Target: ubiquitin from Sulfolobaceae.

Target sequence: MPKVILKGPLISQFNFREIYVNDRELLRVLVKIDSKKHLILNESNQLKSGILILINGKDWRLYRNQLLNDNDIIEIIPINHGG

Starting binder: GPDIQIPLPRRNADGSRLNILLFDDGDPYLIIYPAGSPDPADATAEKLTPAEAERYVREYASPAQRERYEAWLRRQ

The predicted pose of the binder on its target:
């Protein structure tokens, strides 16, 4: 199962740091984690502004049309504008 | 948000801006803002190795930012 790692304030907002998710599509993984809380995804299931996703240390957009593998690491990174 | 940010003062040749992001769990990231857009929705990221993060900090960080980076290293 792909592993999801939360960064920054997401850890306390979800009350976990890491979780394995039984899915092969990134959006379905994010929907399962976010669970309608709208901390990661908006009401239209699009990434909220200031949320970045890495798959194996690379931006998720490089893997847009590929299924996730069991050894994939997904990092969810909250950023603020100009920090 | 992130624990420590180090906005690099120099832009890439294409005009993009770089920011180093350090979290308490020891992972450094490079955040890349495209030219002309400070919007987080347009940003991309990549994970840095420790050597890459140290090189960026050594080359571009102010003395105050370097002190924050070294304090972060001691907490790892």
């Amino acid at each position: 199962m792909p592993k999801v790692i939360l960064k920054g304030p997401l850890i306390s907002q979800f009350n976990f740091r890491e979780i394995y998710v039984n899915d092969r599509e990134l959006l379905r993984v994010l929907v399962k984690i976010d669970s309608k809380k709208h901390l990661i995804l908006n009401e239209s299931n699009q990434l909220k502004s200031g949320i970045l996703i890495l798959i194996n240390g690379k931006d998720w957009r490089l893997y847009r049309n590929q299924l996730l593998n069991d050894n994939d690491i997904i990092e969810i990174i909250p950023i603020n504008h100009g920090g | 948000g992130p624990d420590i940010q180090i906005p690099l003062p120099r832009r890439n040749a294409d005009g993009s801006r770089l920011n180093i992001l350090l979290f308490d769990d020891g992972d450094p990231y490079l955040i890349i803002y495209p030219a002309g857009s400070p919007d987080p929705a347009d940003a991309t990221a990549e994970k840095l190795t420790p050597a890459e993060a140290e090189r960026y900090v050594r080359e571009y960080a102010s003395p105050a930012q370097r002190e924050r980076y070294e304090a972060w290293l001691r907490r790892q």

All structures and outcomes here were predicted by a model rather than measured, and real binding may differ.

## Mutant 1

Y29I/A45R was strongly disfavored by the calculation against the starting binder, the first baseline. Binder Y29 had rested on target K7, L54, E75 and I77, hydrogen bonding to K7 and E75, while binder A45 had touched target L52. The mutant could not be placed reliably, so its contacts were unknown.

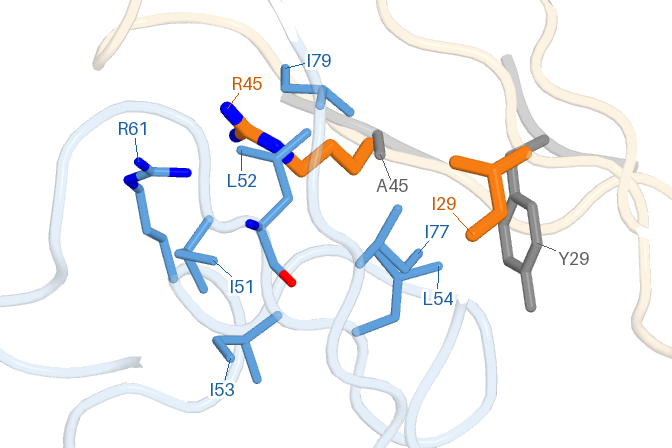
Y29I/A45R laid onto the baseline pose, with old side chains gray, new ones orange and target residues, including L52, L54 and I77, blue. In every panel, a dashed line is a polar contact in that particular model; some don't hold up in repeat predictions, and the text doesn't count them.

## Mutant 2

With Y29R/A43Y, predicted affinity was much lower. The changes replaced the same tyrosine and enlarged a loop alanine lying against target L52. Again no dependable binding mode emerged, and the two effects could not be separated.

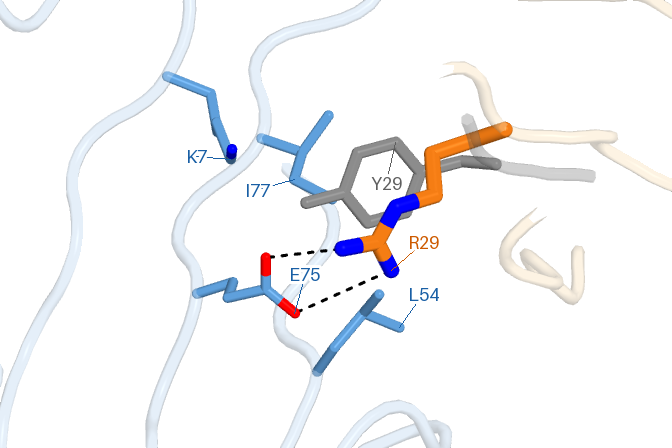
Y29R with target K7, L54, E75 and I77.

## Mutant 3

The modelled interface deteriorated sharply with D27K/D39L. Binder D27 lost its salt bridge to target K7, and the new lysine probably repelled that residue. Binder D39 had only grazed the target. Backbone hydrogen bonds from binder A45 to target D59 and binder K47 to target G57 also disappeared.

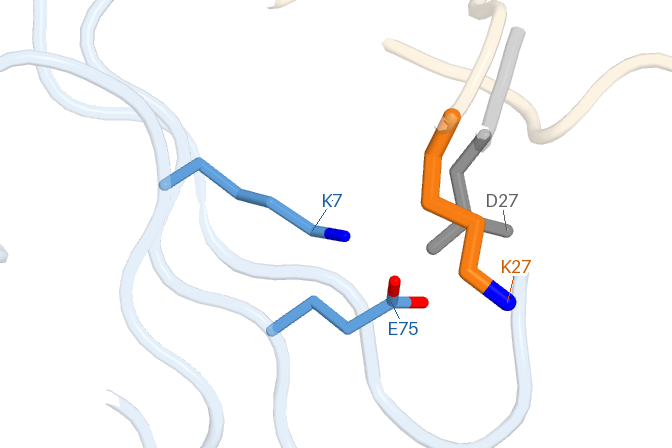
D27K with target K7 and E75.

## Mutant 4

G1N/F23H was predicted to impair binding. Binder F23 had covered target K7, G8 and I77. The more polar histidine stayed on K7 and hydrogen bonded to the G8 backbone but left I77, and binder D25 and Y29 lost some packing. Binder position 1 hardly met the target in either form.

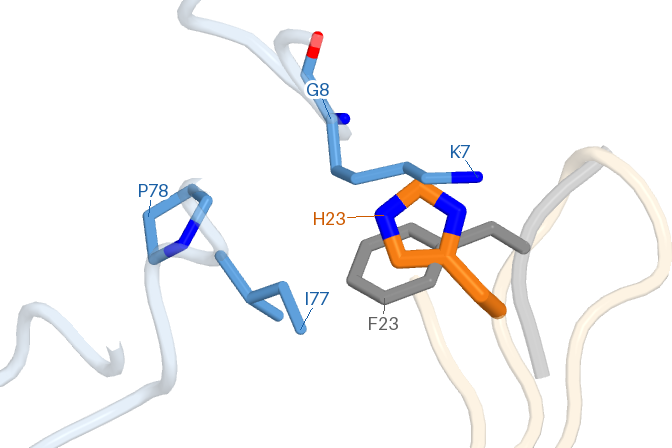
F23H with target K7, G8, I77 and P78.

## Mutant 5

The calculation disfavored Q5R/I31A. Alanine could not reach target L52 and I79 as binder I31 had, and R5 only brushed the target's tail. Lost hydrophobic packing was the likelier cause, although binder L21 and F23 picked up contacts with target I79 and P78, respectively.

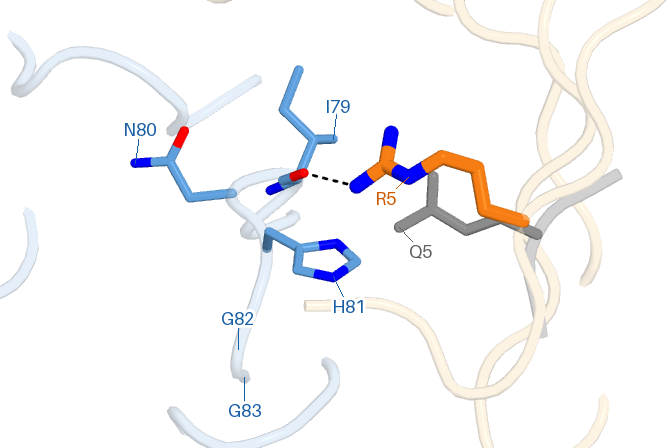
Q5R with the target's tail, I79 to G83.

## Mutant 6

Y29L alone gave much lower predicted affinity, and the model found no reliable placement. Leucine is hydrophobic but lacks the flat ring that lay across target L54 and I77 and the hydroxyl that bonded to target K7 and E75. Losing the tyrosine could therefore have been enough to account for mutants 1 and 2.

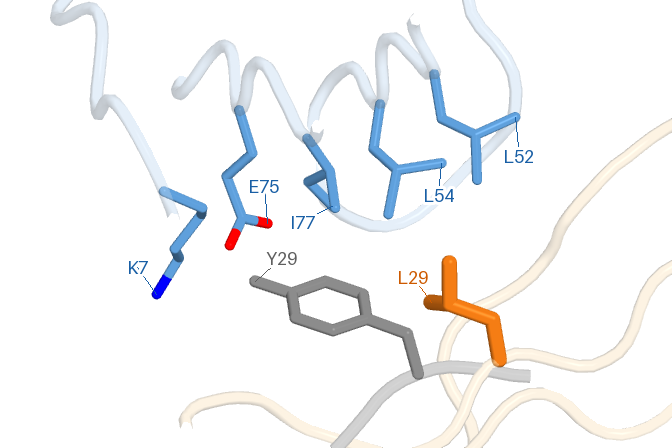
Y29L with target K7, L54, E75 and I77.

## Mutant 7

L21Y/D25Y was predicted to impair binding severely. Binder Y21 gained packing against target I79 and a hydrogen bond to the target N80 backbone. However, Y25 gave up the aspartate's salt bridges to target K7 and R17, and binder D27 also released K7. The lost charge pairing seemed to outweigh the gains.

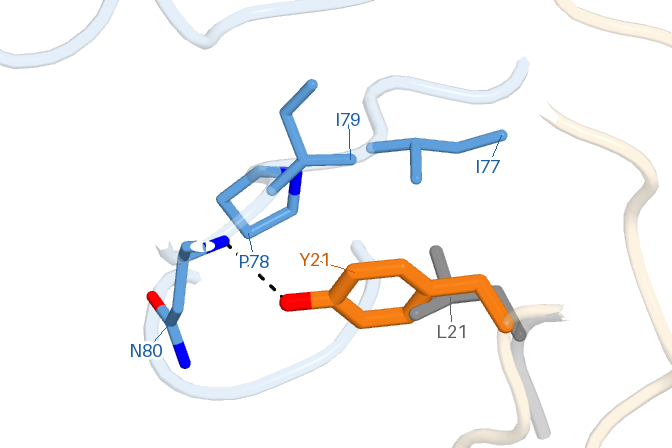
L21Y with target I77 to N80.

## Mutant 8

N12A/A45G was favored by the calculation and became the baseline. Binder G45 lost alanine's contact with target L52 but kept the backbone hydrogen bond to target D59, while binder L21 settled against target I79. Removing the methyl may have let the strand sit more easily, though N12A, off the interface, could also have contributed.

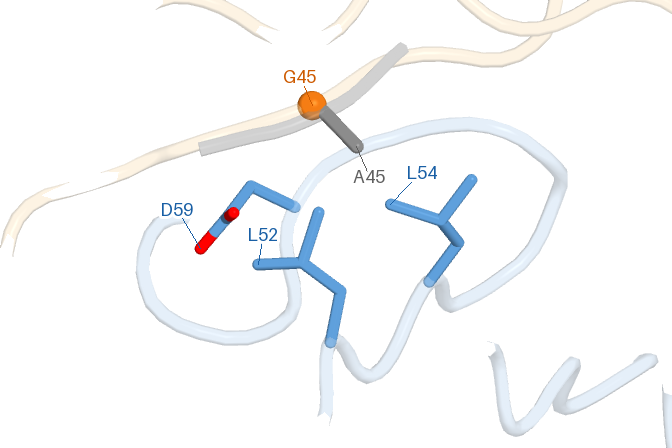
A45G with target L52, L54 and D59.

## Mutant 9

L21A/E46D left predicted affinity about the same and was not kept. Binder A21 no longer reached target I79, and the shorter D46 lost the salt bridge to target K58. Both contacts appeared dispensable, unless a new hydrogen bond from binder Q5 to the I79 backbone compensated.

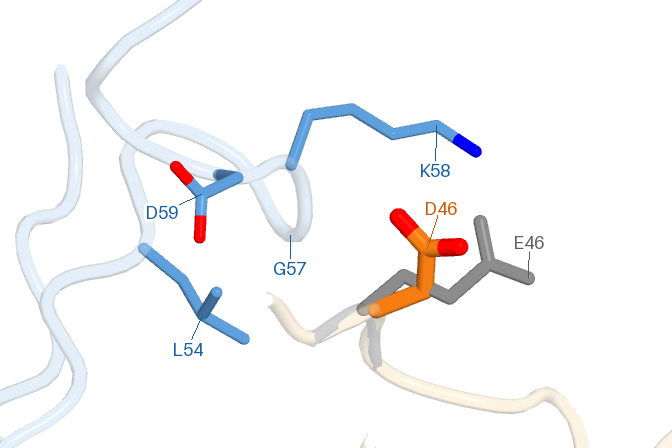
E46D with target L54, G57, K58 and D59.

## Mutant 10

The calculation was essentially indifferent to P2I/D27P, so the baseline stayed. Neither new residue held a target contact, and binder positions 25 and 27 lost their salt bridges to target K7, while the binder A41 backbone gained a hydrogen bond to target R61. Set beside mutant 3, this suggested that removing the charge at 27 was easier to tolerate than reversing it.

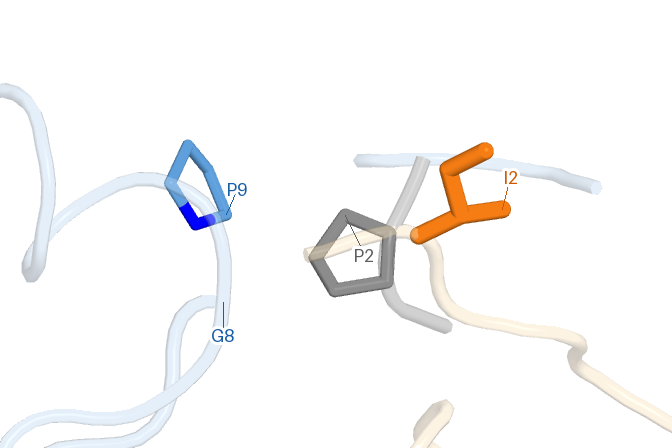
P2I with target G8 and P9.

## Mutant 11

Q5N/N19R made little difference to predicted binding and was set aside. Binder R19 reached the target I79 backbone with a new hydrogen bond, while N5 only skimmed target N80. Binder D27 lost its salt bridge to target K7, so gains and losses may have cancelled.

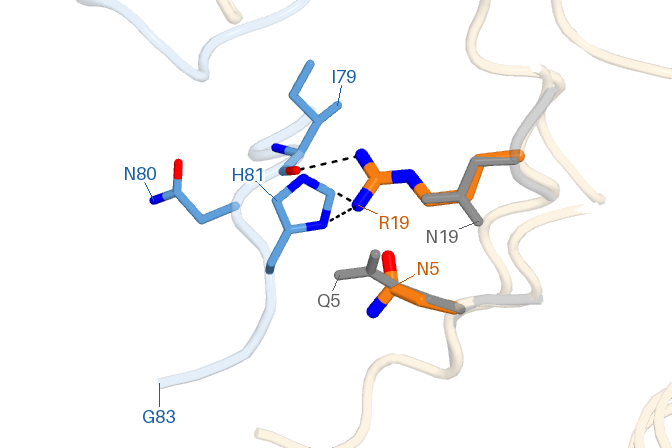
Q5N/N19R with target I79, N80, H81 and G83.

## Mutant 12

Predicted affinity was lower for Q5R/F23R. Binder R5 and R23 hydrogen bonded to the backbone of target I79 and P78, respectively, but the phenyl ring's packing on target K7, G8 and I77 was gone, as was the bridge from binder D25 to target R17. As with histidine, a bulky polar side chain seemed a poor fit at 23.

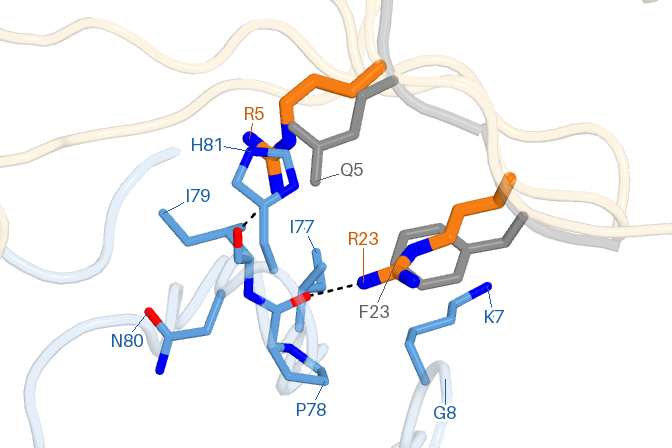
Q5R/F23R with target K7, G8 and I77 to H81.

## Mutant 13

With D25Y/K47D the modelled interface deteriorated greatly, and the binder shifted. Binder K47 had paired with target E75, whereas D47 put a like charge beside it and paired with target K7. Binder Y25 left K7 and R17 for target I11 and S12. Disturbing both charged sites probably drove the shift.

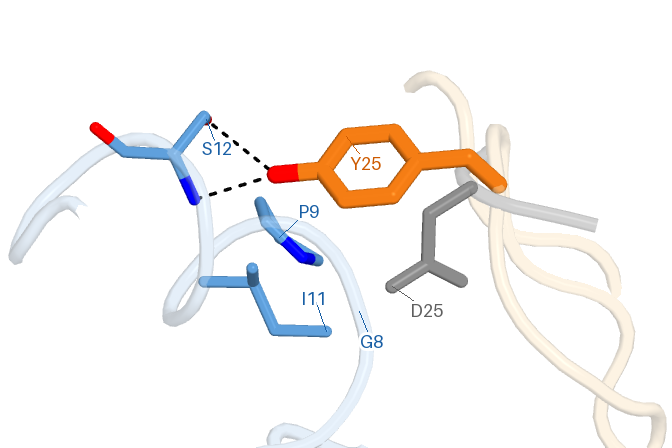
D25Y with target G8, P9, I11 and S12, the old binder laid onto the new pose.

## Mutant 14

N19V was predicted to improve binding and was carried forward. Neither residue made a lasting contact with the target, and binder L21 and D25 lost packing on target I79 and K7, so contacts did not explain the gain. Valine's preference for β-strands may have steadied the binder's second strand.

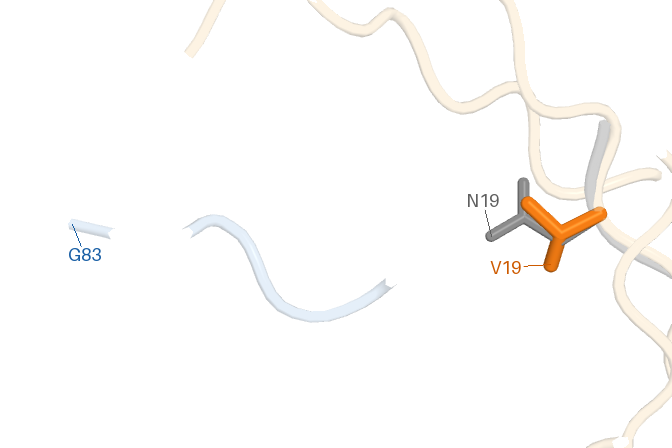
N19V with target G83.

## Mutant 15

Predicted affinity held about level with F23T/K47L, which was not adopted. Binder T23 lost the ring's packing and only grazed target K7, so an aromatic residue was not essential there. Binder L47 lost the salt bridge to target E75 but kept its packing and backbone hydrogen bond with target G57, which may have mattered more than the charge.

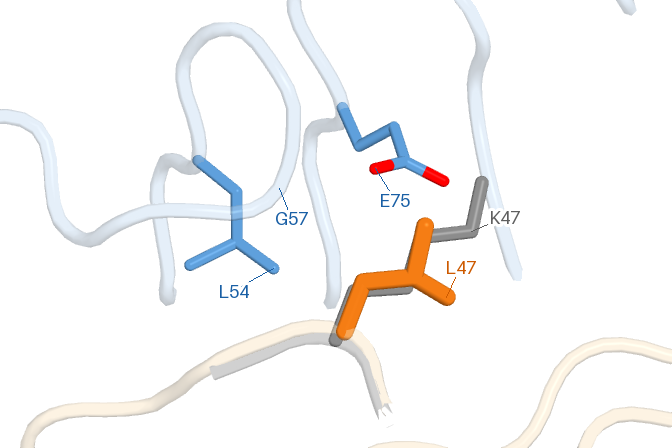
K47L with target L54, G57 and E75.

## Mutant 16

The modelled interface improved with P9D/P28A, making it the new baseline. Neither position held a target contact before or after. Binder F23 lost its contact with target G8, and binder Y29 its hydrogen bond to target K7, which offered no explanation. Replacing the prolines, one of them next to Y29 in a strand, may have relaxed the binder's backbone.

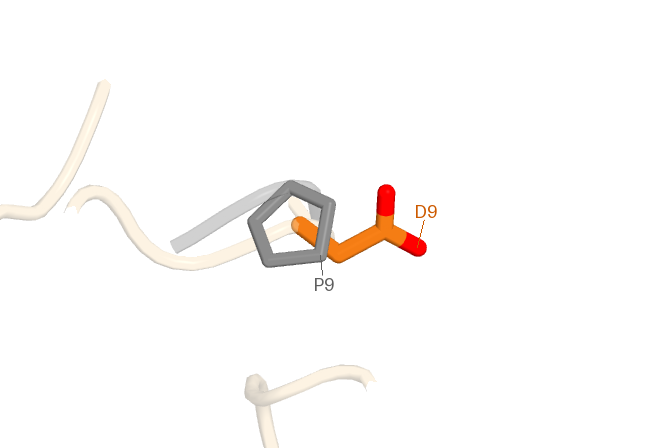
P9D, with no target residue near enough to draw.

## Mutant 17

The calculation strongly disfavored T44D/G45R. Binder T44 had rested against target D59, where D44 now placed a like charge. Binder R45 gained packing on target L52 and L54 and a salt bridge to D59, but sat near the positive target R61 and lost glycine's backbone hydrogen bonding to D59. Repulsion and broken strand pairing probably outweighed the added contacts.

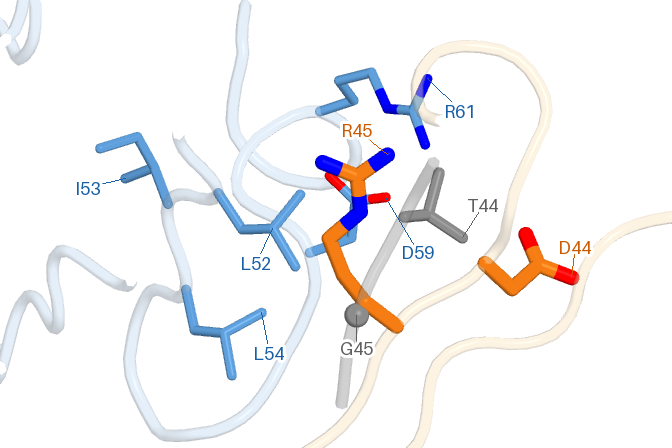
T44D/G45R with target L52, L54, D59 and R61.

## Mutant 18

P40Y had no clear effect on predicted binding and was dropped. Binder P40 had touched target N80, and tyrosine extended this to target G50 and I79, while binder A41 lost its packing on target S49. The larger side chain fitted but brought no net gain.

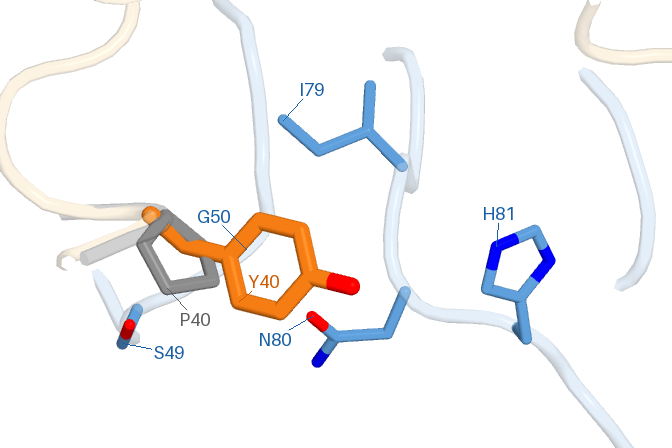
P40Y with target S49, G50, I79 and N80.

## Mutant 19

T44S/K47R was neither favored nor disfavored, and the baseline stood. Binder S44 still lay against target D59, and R47 kept the backbone hydrogen bond to target G57 and the salt bridge to target E75. Both changes preserved the original chemistry.

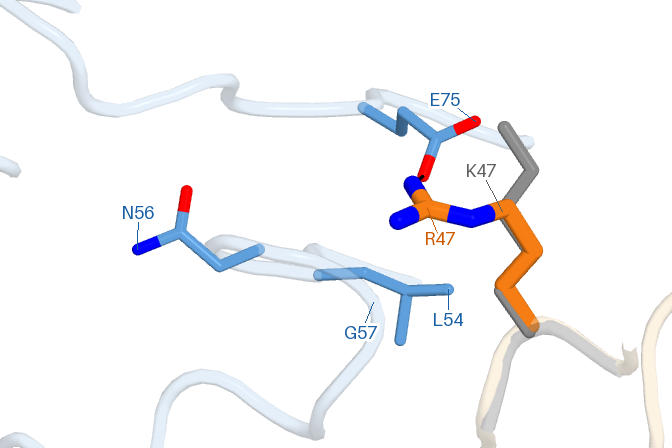
K47R with target L54, N56, G57 and E75.

## The resulting design

The best design carried P9D/N12A/N19V/P28A/A45G, from mutants 8, 14 and 16. Its predicted affinity was much higher than the starting binder's, and its interface was modelled with confidence.

Final binder: GPDIQIPLDRRAADGSRLVILLFDDGDAYLIIYPAGSPDPADATGEKLTPAEAERYVREYASPAQRERYEAWLRRQ

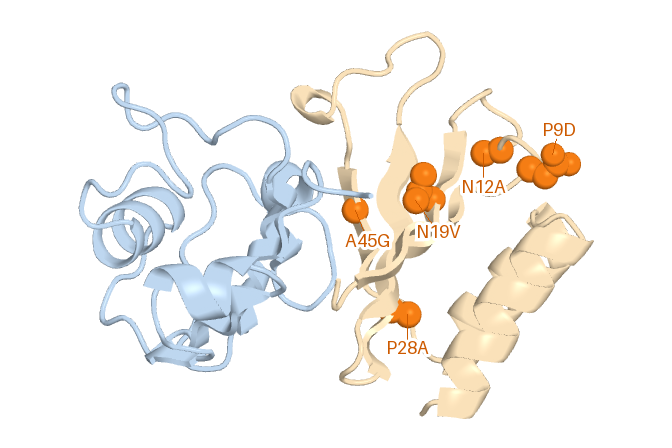
The final complex, with the target pale blue, the binder pale orange and changed side chains as orange spheres.

## What the predictions favored

The clearest preference was for tyrosine at binder position 29, lying across target K7, L54, E75 and I77 and hydrogen bonding to E75. Leucine could not replace it, and mutants carrying isoleucine or arginine fared as badly. Nearby, the predictions favored a hydrophobic side chain at binder 31 against target I79. At binder 23, phenylalanine or threonine was accepted, whereas mutants with histidine or arginine were disfavored.

Along the binder's fourth strand, they favored backbone pairing of positions 45 and 47 with target D59 and G57. This went with glycine at 45, a small neutral residue at 44, and lysine, arginine or leucine at 47. Facing target K7, they favored aspartate at binder 25 and accepted aspartate or proline at 27. The changes to avoid, all seen only in double mutants, were tyrosine at 25, lysine at 27, arginine at 45 and aspartate at 44 or 47.

Extra side-chain contacts with the target's tail brought no clear benefit. The predictions instead favored keeping the central tyrosine and strand pairing, avoiding new clashes of like charge, and adjusting binder residues outside the interface that may support the fold.